The target is a bacterial cupin type-2 domain-containing protein: MSSKEHPSVIRPADHAEWRPDKMGKSTLYESPRLLVGLNAFEPGQAHALHAHADLDKVYQVVDGSGTFLLAGRELPMQAGDLLVAPAGVPHGVRNTGAGRLLVLAILAPAP

The starting binder is a nanobody (VHH) of 126 residues: QVQLVESGGGLVQAGGSLRLSCAASGRTDSIFMMGWFRQAPGKEREIVGAIIWKNGETYYADSVRGRVTISRDYAQNTVYLQMNSLKPEDTAVYYCAAVDDGVEVVIESANDYQYWGQGTQVTVSS

Predicted structure:
């Protein structure tokens, strides 16, 4: 259960869930207004190109490197990089590197 | 709640062009995204391209990129698929599909689309 009433410091790397067969996904915080989560990618794993009807998404690379997927183009990413996908804008992530990729994902409002 | 009707299919020679139409009716004001899929004999249904209804942003499968264009007519609630430089391998039944709400709608995944037309046959002769 999250500590929704009392703020605490979260170290995202301590909460990554790595899965051998698909992108790992975990939730750090959730309220009706905001979801903060993590997407964890072993080499070659991806989150396919997708879009959200009524929410904005922010990605920030916590660790590693890879590729942001957009409609018709791909953009490299490295630790610290941030991408905002407003509602209706297709986006995705692929771990094109040799190591693990950890990405913070913020959705507003929560889905 | 949303009905989709495709038209414009037919027989065309390789190298030719064809424009498909998909007319939407019913609760069309709720449409988020529309897509075109195709199914060749003996194959799975695959994405051709899609359009985000509100902002007009388009996506095209790699197999057709540069040869197709999706456009929309808001007043007629119609989406179009313009296909150029057609090849025999483009022979398929083409389906219009739509989704009216969604979180994390995977553009290439047919399973994420809620409404489907009956399909229109496109045959490209050599």

Residues are numbered sequentially along each chain, without an antibody numbering scheme. None of these binders has been made or assayed; structures and outcomes alike are computed.

The site is formed mainly by two target loops, one running from A48 to A53 and the other around G88 and P90. The nanobody's CDR3 lies along the first, where binder G102, V105 and I107 form main-chain hydrogen bonds with target A53, A51 and L49, respectively. Binder E104 reaches target K25 and H47, F32 of CDR1 spans both loops, and I52, E57 and Y59 of CDR2 cover target G88, P90 and L49. Each design below makes one substitution in the parent, the best binder up to that point.

## Design 1: G102E

With G102E in the starting binder, predicted binding goes down sharply. Glycine makes a main-chain hydrogen bond with target A53, whereas glutamate only grazes that residue, and a new contact between binder D101 and A53 does not compensate. A long, charged side chain probably hinders the close approach of the two backbones. The starting binder remains the parent.

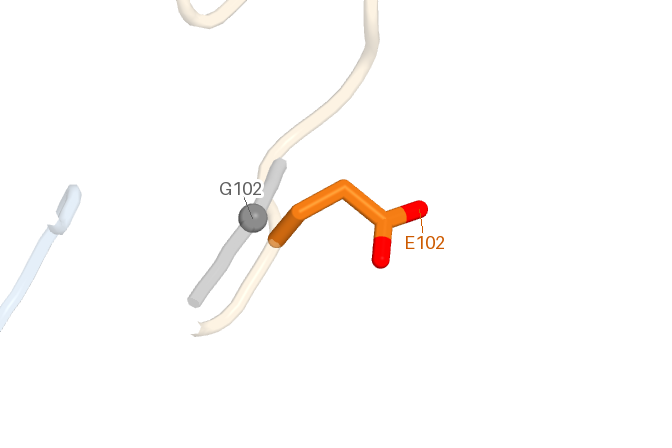
G102E, with no target residue near enough to draw; close-ups show the old side chain in gray, the new one in orange and any target residues in blue. In every panel, a dashed line is a polar contact in that particular model; the text goes by what most predictions agree on, which may be fewer bonds.

## Design 2: Y59V

Y59V, placed in the parent, shifts predicted binding favorably. In this CDR2 position tyrosine rests on target L49 alone, while valine meets L49, A71 and P90. The compact aliphatic group appears to settle well into this nonpolar patch, so a smaller residue need not mean less contact. This design becomes the parent.

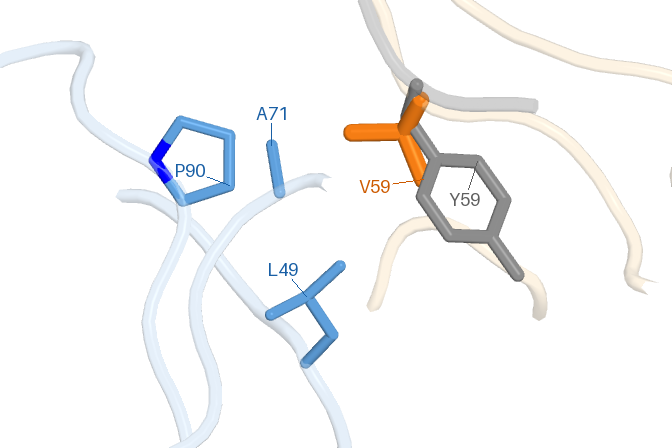
Y59V with target L49, A71 and P90.

## Design 3: T58K

In the modelled complex, the T58K variant binds about as favorably as the parent. Threonine and lysine alike only brush target A71. This CDR2 position seems peripheral enough to take extra length and a positive charge with little consequence. The parent keeps T58.

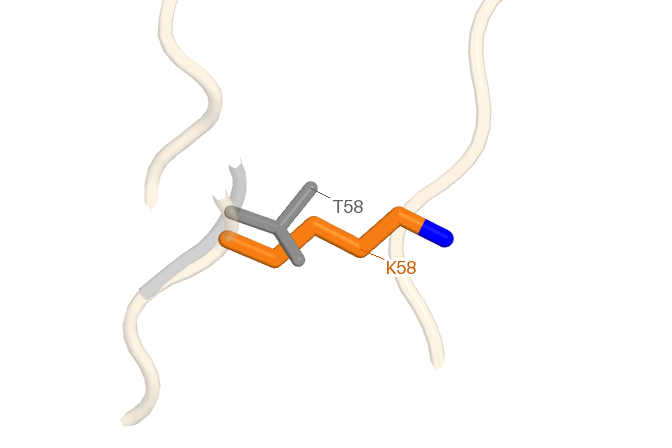
T58K, with no target residue close enough to appear.

## Design 4: M33I

In the M33I variant, the association with the target is predicted to be stronger than in the parent. Neither side chain is in steady contact with the target, so the contacts do not explain the gain. An indirect effect on the shape of CDR1, which carries the adjacent F32, is one possibility. M33I is carried forward with Y59V.

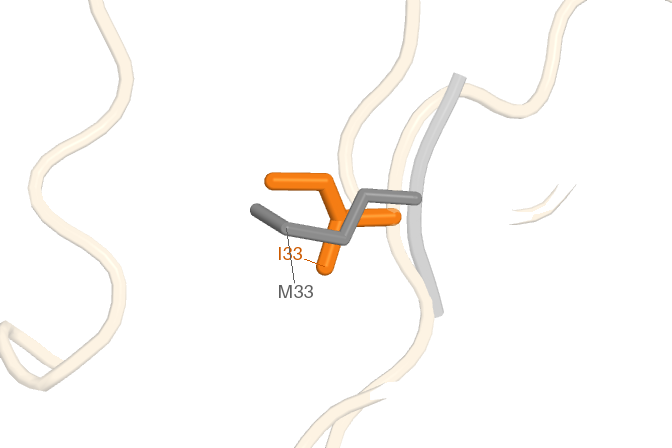
M33I, with no target residue within drawing range.

## Design 5: F32I

If F32I is tested, it is expected to come out far behind the parent. Phenylalanine lies against target A51, H52, A53 and G88; isoleucine retains only A53. The disturbance extends to CDR2, where I52 leaves target G88, N55 loses its hydrogen bond to the G88 backbone, and E57 exchanges packing on target P90 for a salt bridge with target R73. The broad ring may help seat the binder across both loops, and the new ion pair does not offset the losses. F32 is retained.

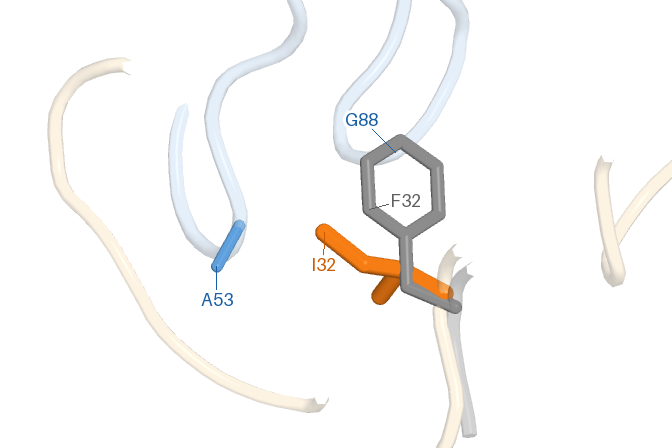
F32I with target A53 and G88, the old binder superimposed on the new pose.

## Design 6: V105P

The computed interface of V105P is much poorer than that of the parent. Valine's main-chain hydrogen bond with target A51 disappears, and proline merely skims target L49, H50 and A51. Binder V103 also loses contacts with target H52 and P111, and V59 with target A71, although E104 gains a hydrogen bond to H52. Proline lacks an amide hydrogen and restricts the backbone, which probably disrupts the pairing of CDR3, though losing the valine side chain may matter as well. The parent is unchanged.

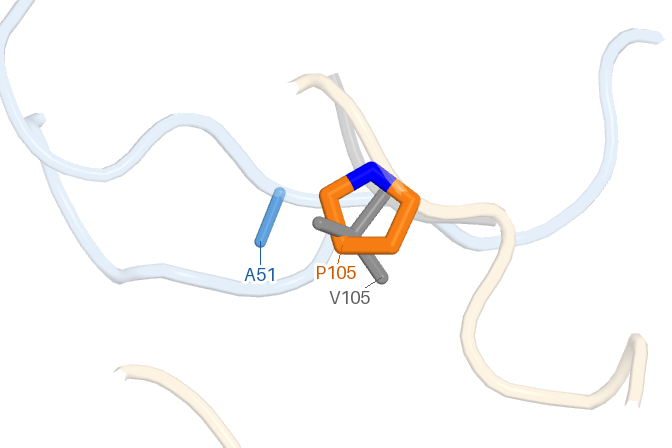
V105P with target A51.

## Design 7: F32W

Make F32W in the parent, and predicted binding goes down. Tryptophan still covers target A51, H52 and A53 but no longer G88, and the hydrogen bond from binder N55 to the G88 backbone is lost. Aromatic character alone seems insufficient, perhaps because the larger ring fits poorly between the loops. The substitution is dropped.

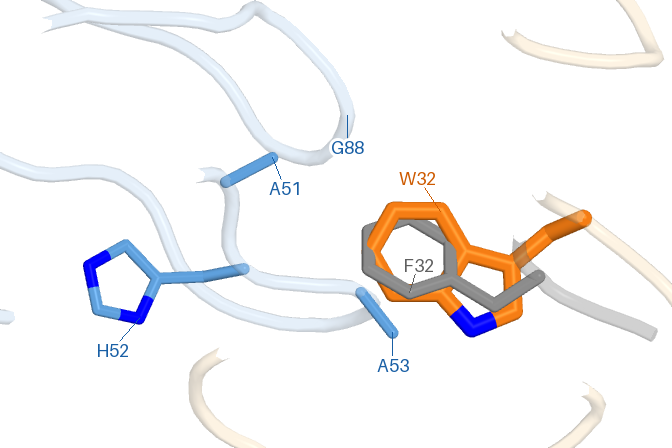
F32W with target A51, H52, A53 and G88.

## Design 8: I52D

I52D, introduced into the parent, causes a large unfavorable shift in predicted binding. Isoleucine sits against target G88 and P90. The aspartate variant cannot be placed reliably on the target, so its contacts are unknown. A plausible cause is the cost of stripping water from a carboxylate at a surface that offers no countercharge. I52 stays.

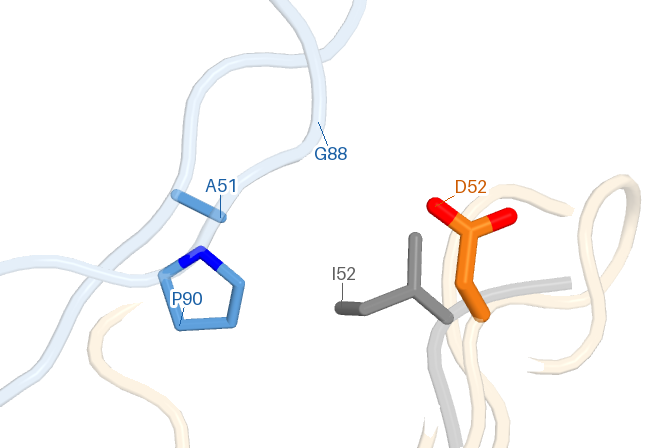
I52D with target A51, G88 and P90.

## Design 9: G102S

In calculations on the complex, the G102S variant binds about as well as the parent. Serine preserves the main-chain hydrogen bond with target A53 that glutamate loses. The position therefore seems to have room for a small side chain, provided the backbone pairing survives. With nothing gained, the parent keeps glycine.

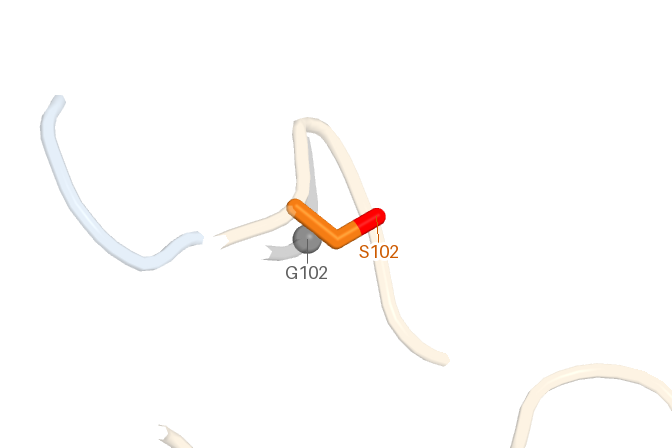
G102S, with no target residue near enough to show.

## Design 10: V105M

In the V105M variant, the predicted hold on the target is far weaker than in the parent. The main-chain hydrogen bond with target A51 persists, so the contacts leave the loss unexplained. Valine's β-branching favors an extended backbone and may help organize CDR3, a property that neither methionine nor proline shares. V105 is kept.

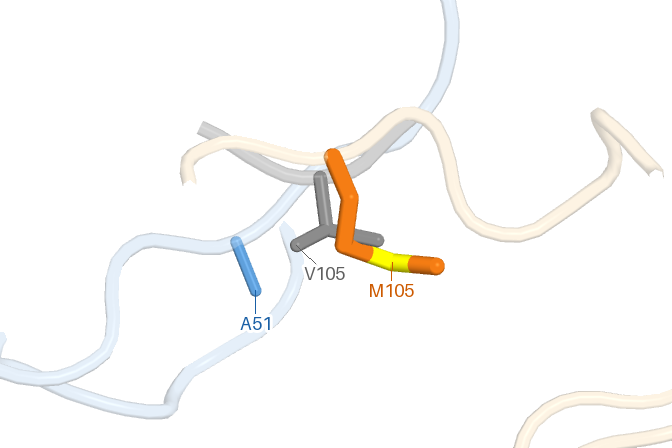
V105M with target A51.

## Design 11: E57I

Put to the test, E57I is expected to come out ahead of the parent. Glutamate at this stage lies against target A71 and P90; isoleucine keeps P90 and takes up V89 in place of A71. These partners are all nonpolar, and a hydrocarbon side chain probably covers such a surface at a lower desolvation cost than a charged one. The parent is now M33I/E57I/Y59V.

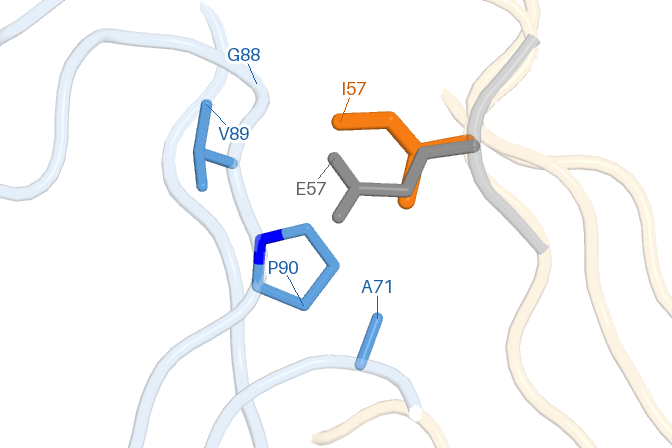
E57I with target A71, G88, V89 and P90.

## Design 12: F32V

The modelled interface of F32V is worse than that of the parent. Valine reaches target A53 but gives up A51, H52 and G88. Like isoleucine, it apparently lacks the breadth to span both target loops. Phenylalanine stays.

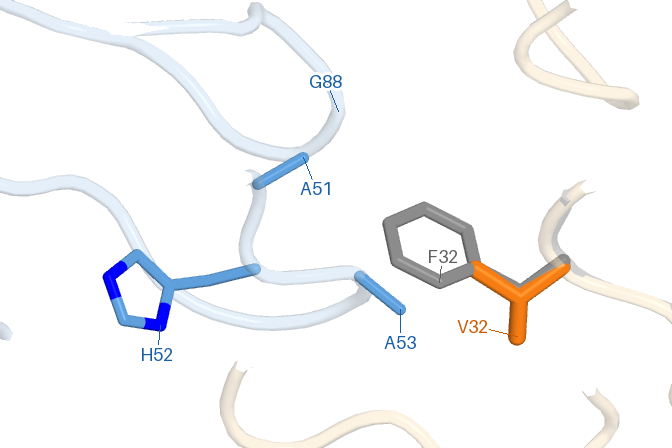
F32V with target A51, H52, A53 and G88.

## Design 13: V59Y

If V59Y restores the original tyrosine, predicted binding stays about where it is. Tyrosine contacts target L49 and A71, lacking only valine's contact with P90, whereas in the starting binder it meets L49 alone. Valine's earlier advantage thus seems to depend on its surroundings, which now include I33 and I57; which of these matters is not resolved. The parent keeps V59.

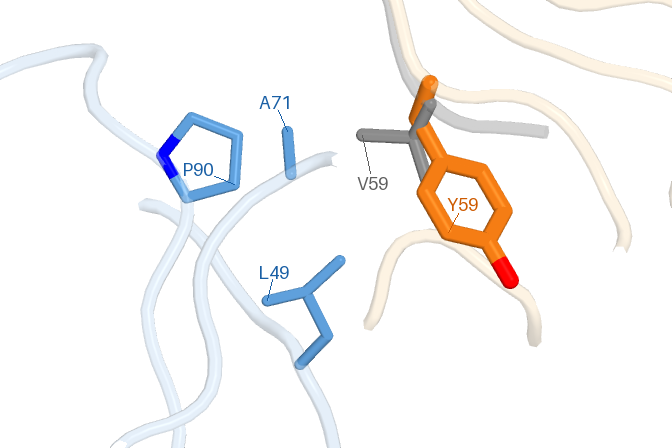
V59Y with target L49, A71 and P90.

## Design 14: F32L

F32L, placed in the parent, shifts computed binding unfavorably. Of the ring's partners, target A51, H52, A53 and G88, leucine holds only A53. Since leucine is also strongly hydrophobic, the deficit points to shape and reach more than to polarity. The parent is unchanged.

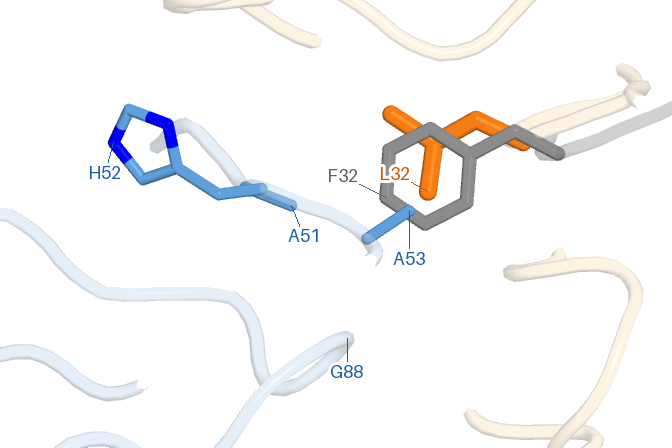
F32L with target A51, H52, A53 and G88.

## Design 15: V106D

In the computed complex, the V106D variant binds about as favorably as the parent. Both residues make only glancing contact with target A48, L49 and H50. Although it lies between two CDR3 residues that pair with the target backbone, this side chain probably stays exposed enough to keep a charge hydrated. The substitution is not carried forward.

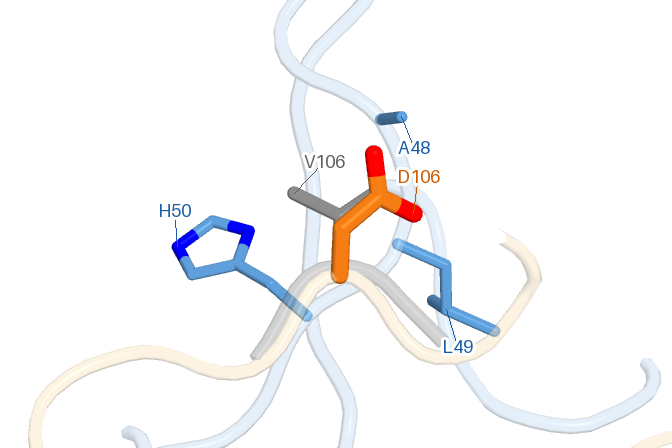
V106D with target A48, L49 and H50.

## Design 16: F32Y

In the F32Y variant, binding is predicted to be much weaker than in the parent. Tyrosine keeps the packing on target H52, A53 and G88 and adds hydrogen bonds to the backbone of H52 and A53, but loses A51. The hydroxyl may displace the ring, or cost more to desolvate than its bonds return. Added hydrogen bonds do not guarantee a better interface, and F32 is retained.

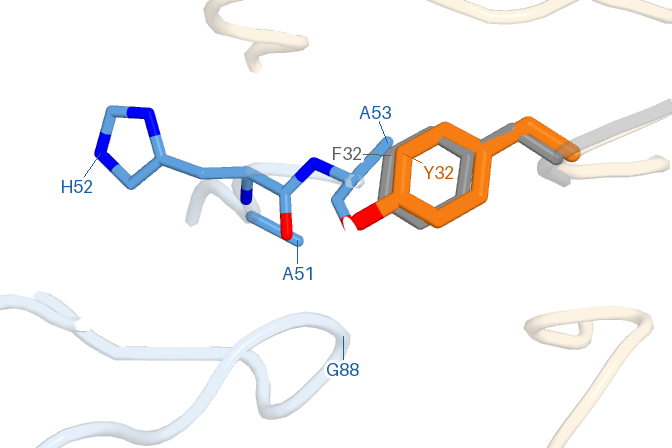
F32Y with target A51, H52, A53 and G88.

## Design 17: E104F

If tested, E104F is expected to fall behind the parent. The parent's glutamate forms a hydrogen bond with target H47 and lies against H50 and H52. Phenylalanine keeps H52 and reaches target L107 and P111 instead of the other histidines, while binder V59 loses target A71. The new nonpolar contacts apparently do not replace a polar fit in this histidine-rich part of the site. E104 stays.

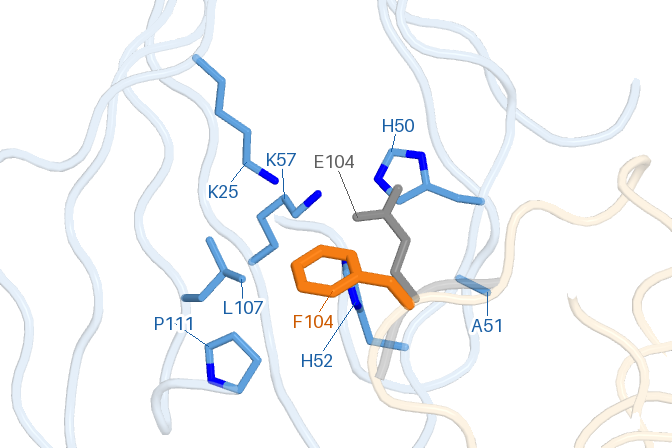
E104F with nearby target residues, including K25, H50, H52, L107 and P111.

## Design 18: I57M

The predicted interface of I57M is about equal to that of the parent. Methionine covers target V89 and P90 just as isoleucine does, which suggests that nonpolar character matters more here than exact shape. The parent keeps I57.

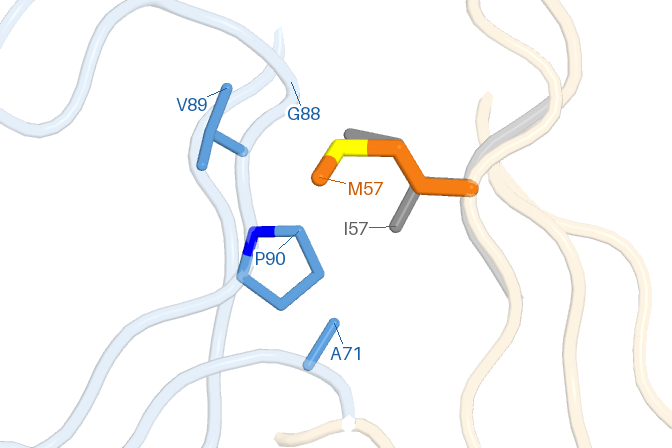
I57M with target A71, G88, V89 and P90.

## The resulting binder

The best design overall is Design 11, M33I/E57I/Y59V: QVQLVESGGGLVQAGGSLRLSCAASGRTDSIFIMGWFRQAPGKEREIVGAIIWKNGITVYADSVRGRVTISRDYAQNTVYLQMNSLKPEDTAVYYCAAVDDGVEVVIESANDYQYWGQGTQVTVSS

It is predicted to bind far better than the starting nanobody, and its interface is modelled with confidence.

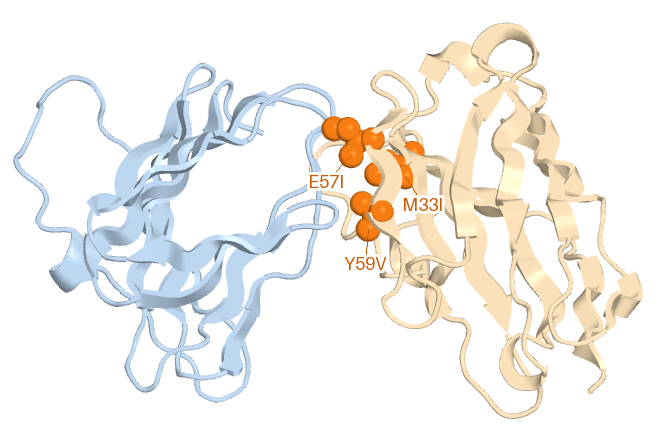
The whole final complex, with the target in pale blue, the binder in pale orange and the side chains changed by M33I/E57I/Y59V as orange spheres.

## What the target asks of a binder

The predictions favor a CDR3 whose backbone pairs with target L49, A51 and A53 through binder positions 107, 105 and 102. Position 102 suits glycine or serine but not glutamate, and position 105 strongly prefers valine to proline or methionine. Among the target's histidines, glutamate at binder position 104 does better than phenylalanine.

In CDR1, they favor phenylalanine at position 32, bridging the two target loops. The aliphatic replacements tried, the larger tryptophan and the hydroxyl-bearing tyrosine are all best avoided. Isoleucine is preferred to methionine at position 33, despite making no steady contact.

In CDR2, they favor nonpolar cover for target G88, V89 and P90, alongside the hydrogen bond from binder N55 to the G88 backbone. This means isoleucine at position 52 and isoleucine or methionine at 57, with valine or tyrosine serving at 59 in the final background. Charge is tolerated at the peripheral positions 58 and 106 without predicted benefit, but carboxylates are best kept out of positions 52 and 57, which face the nonpolar surface around target P90.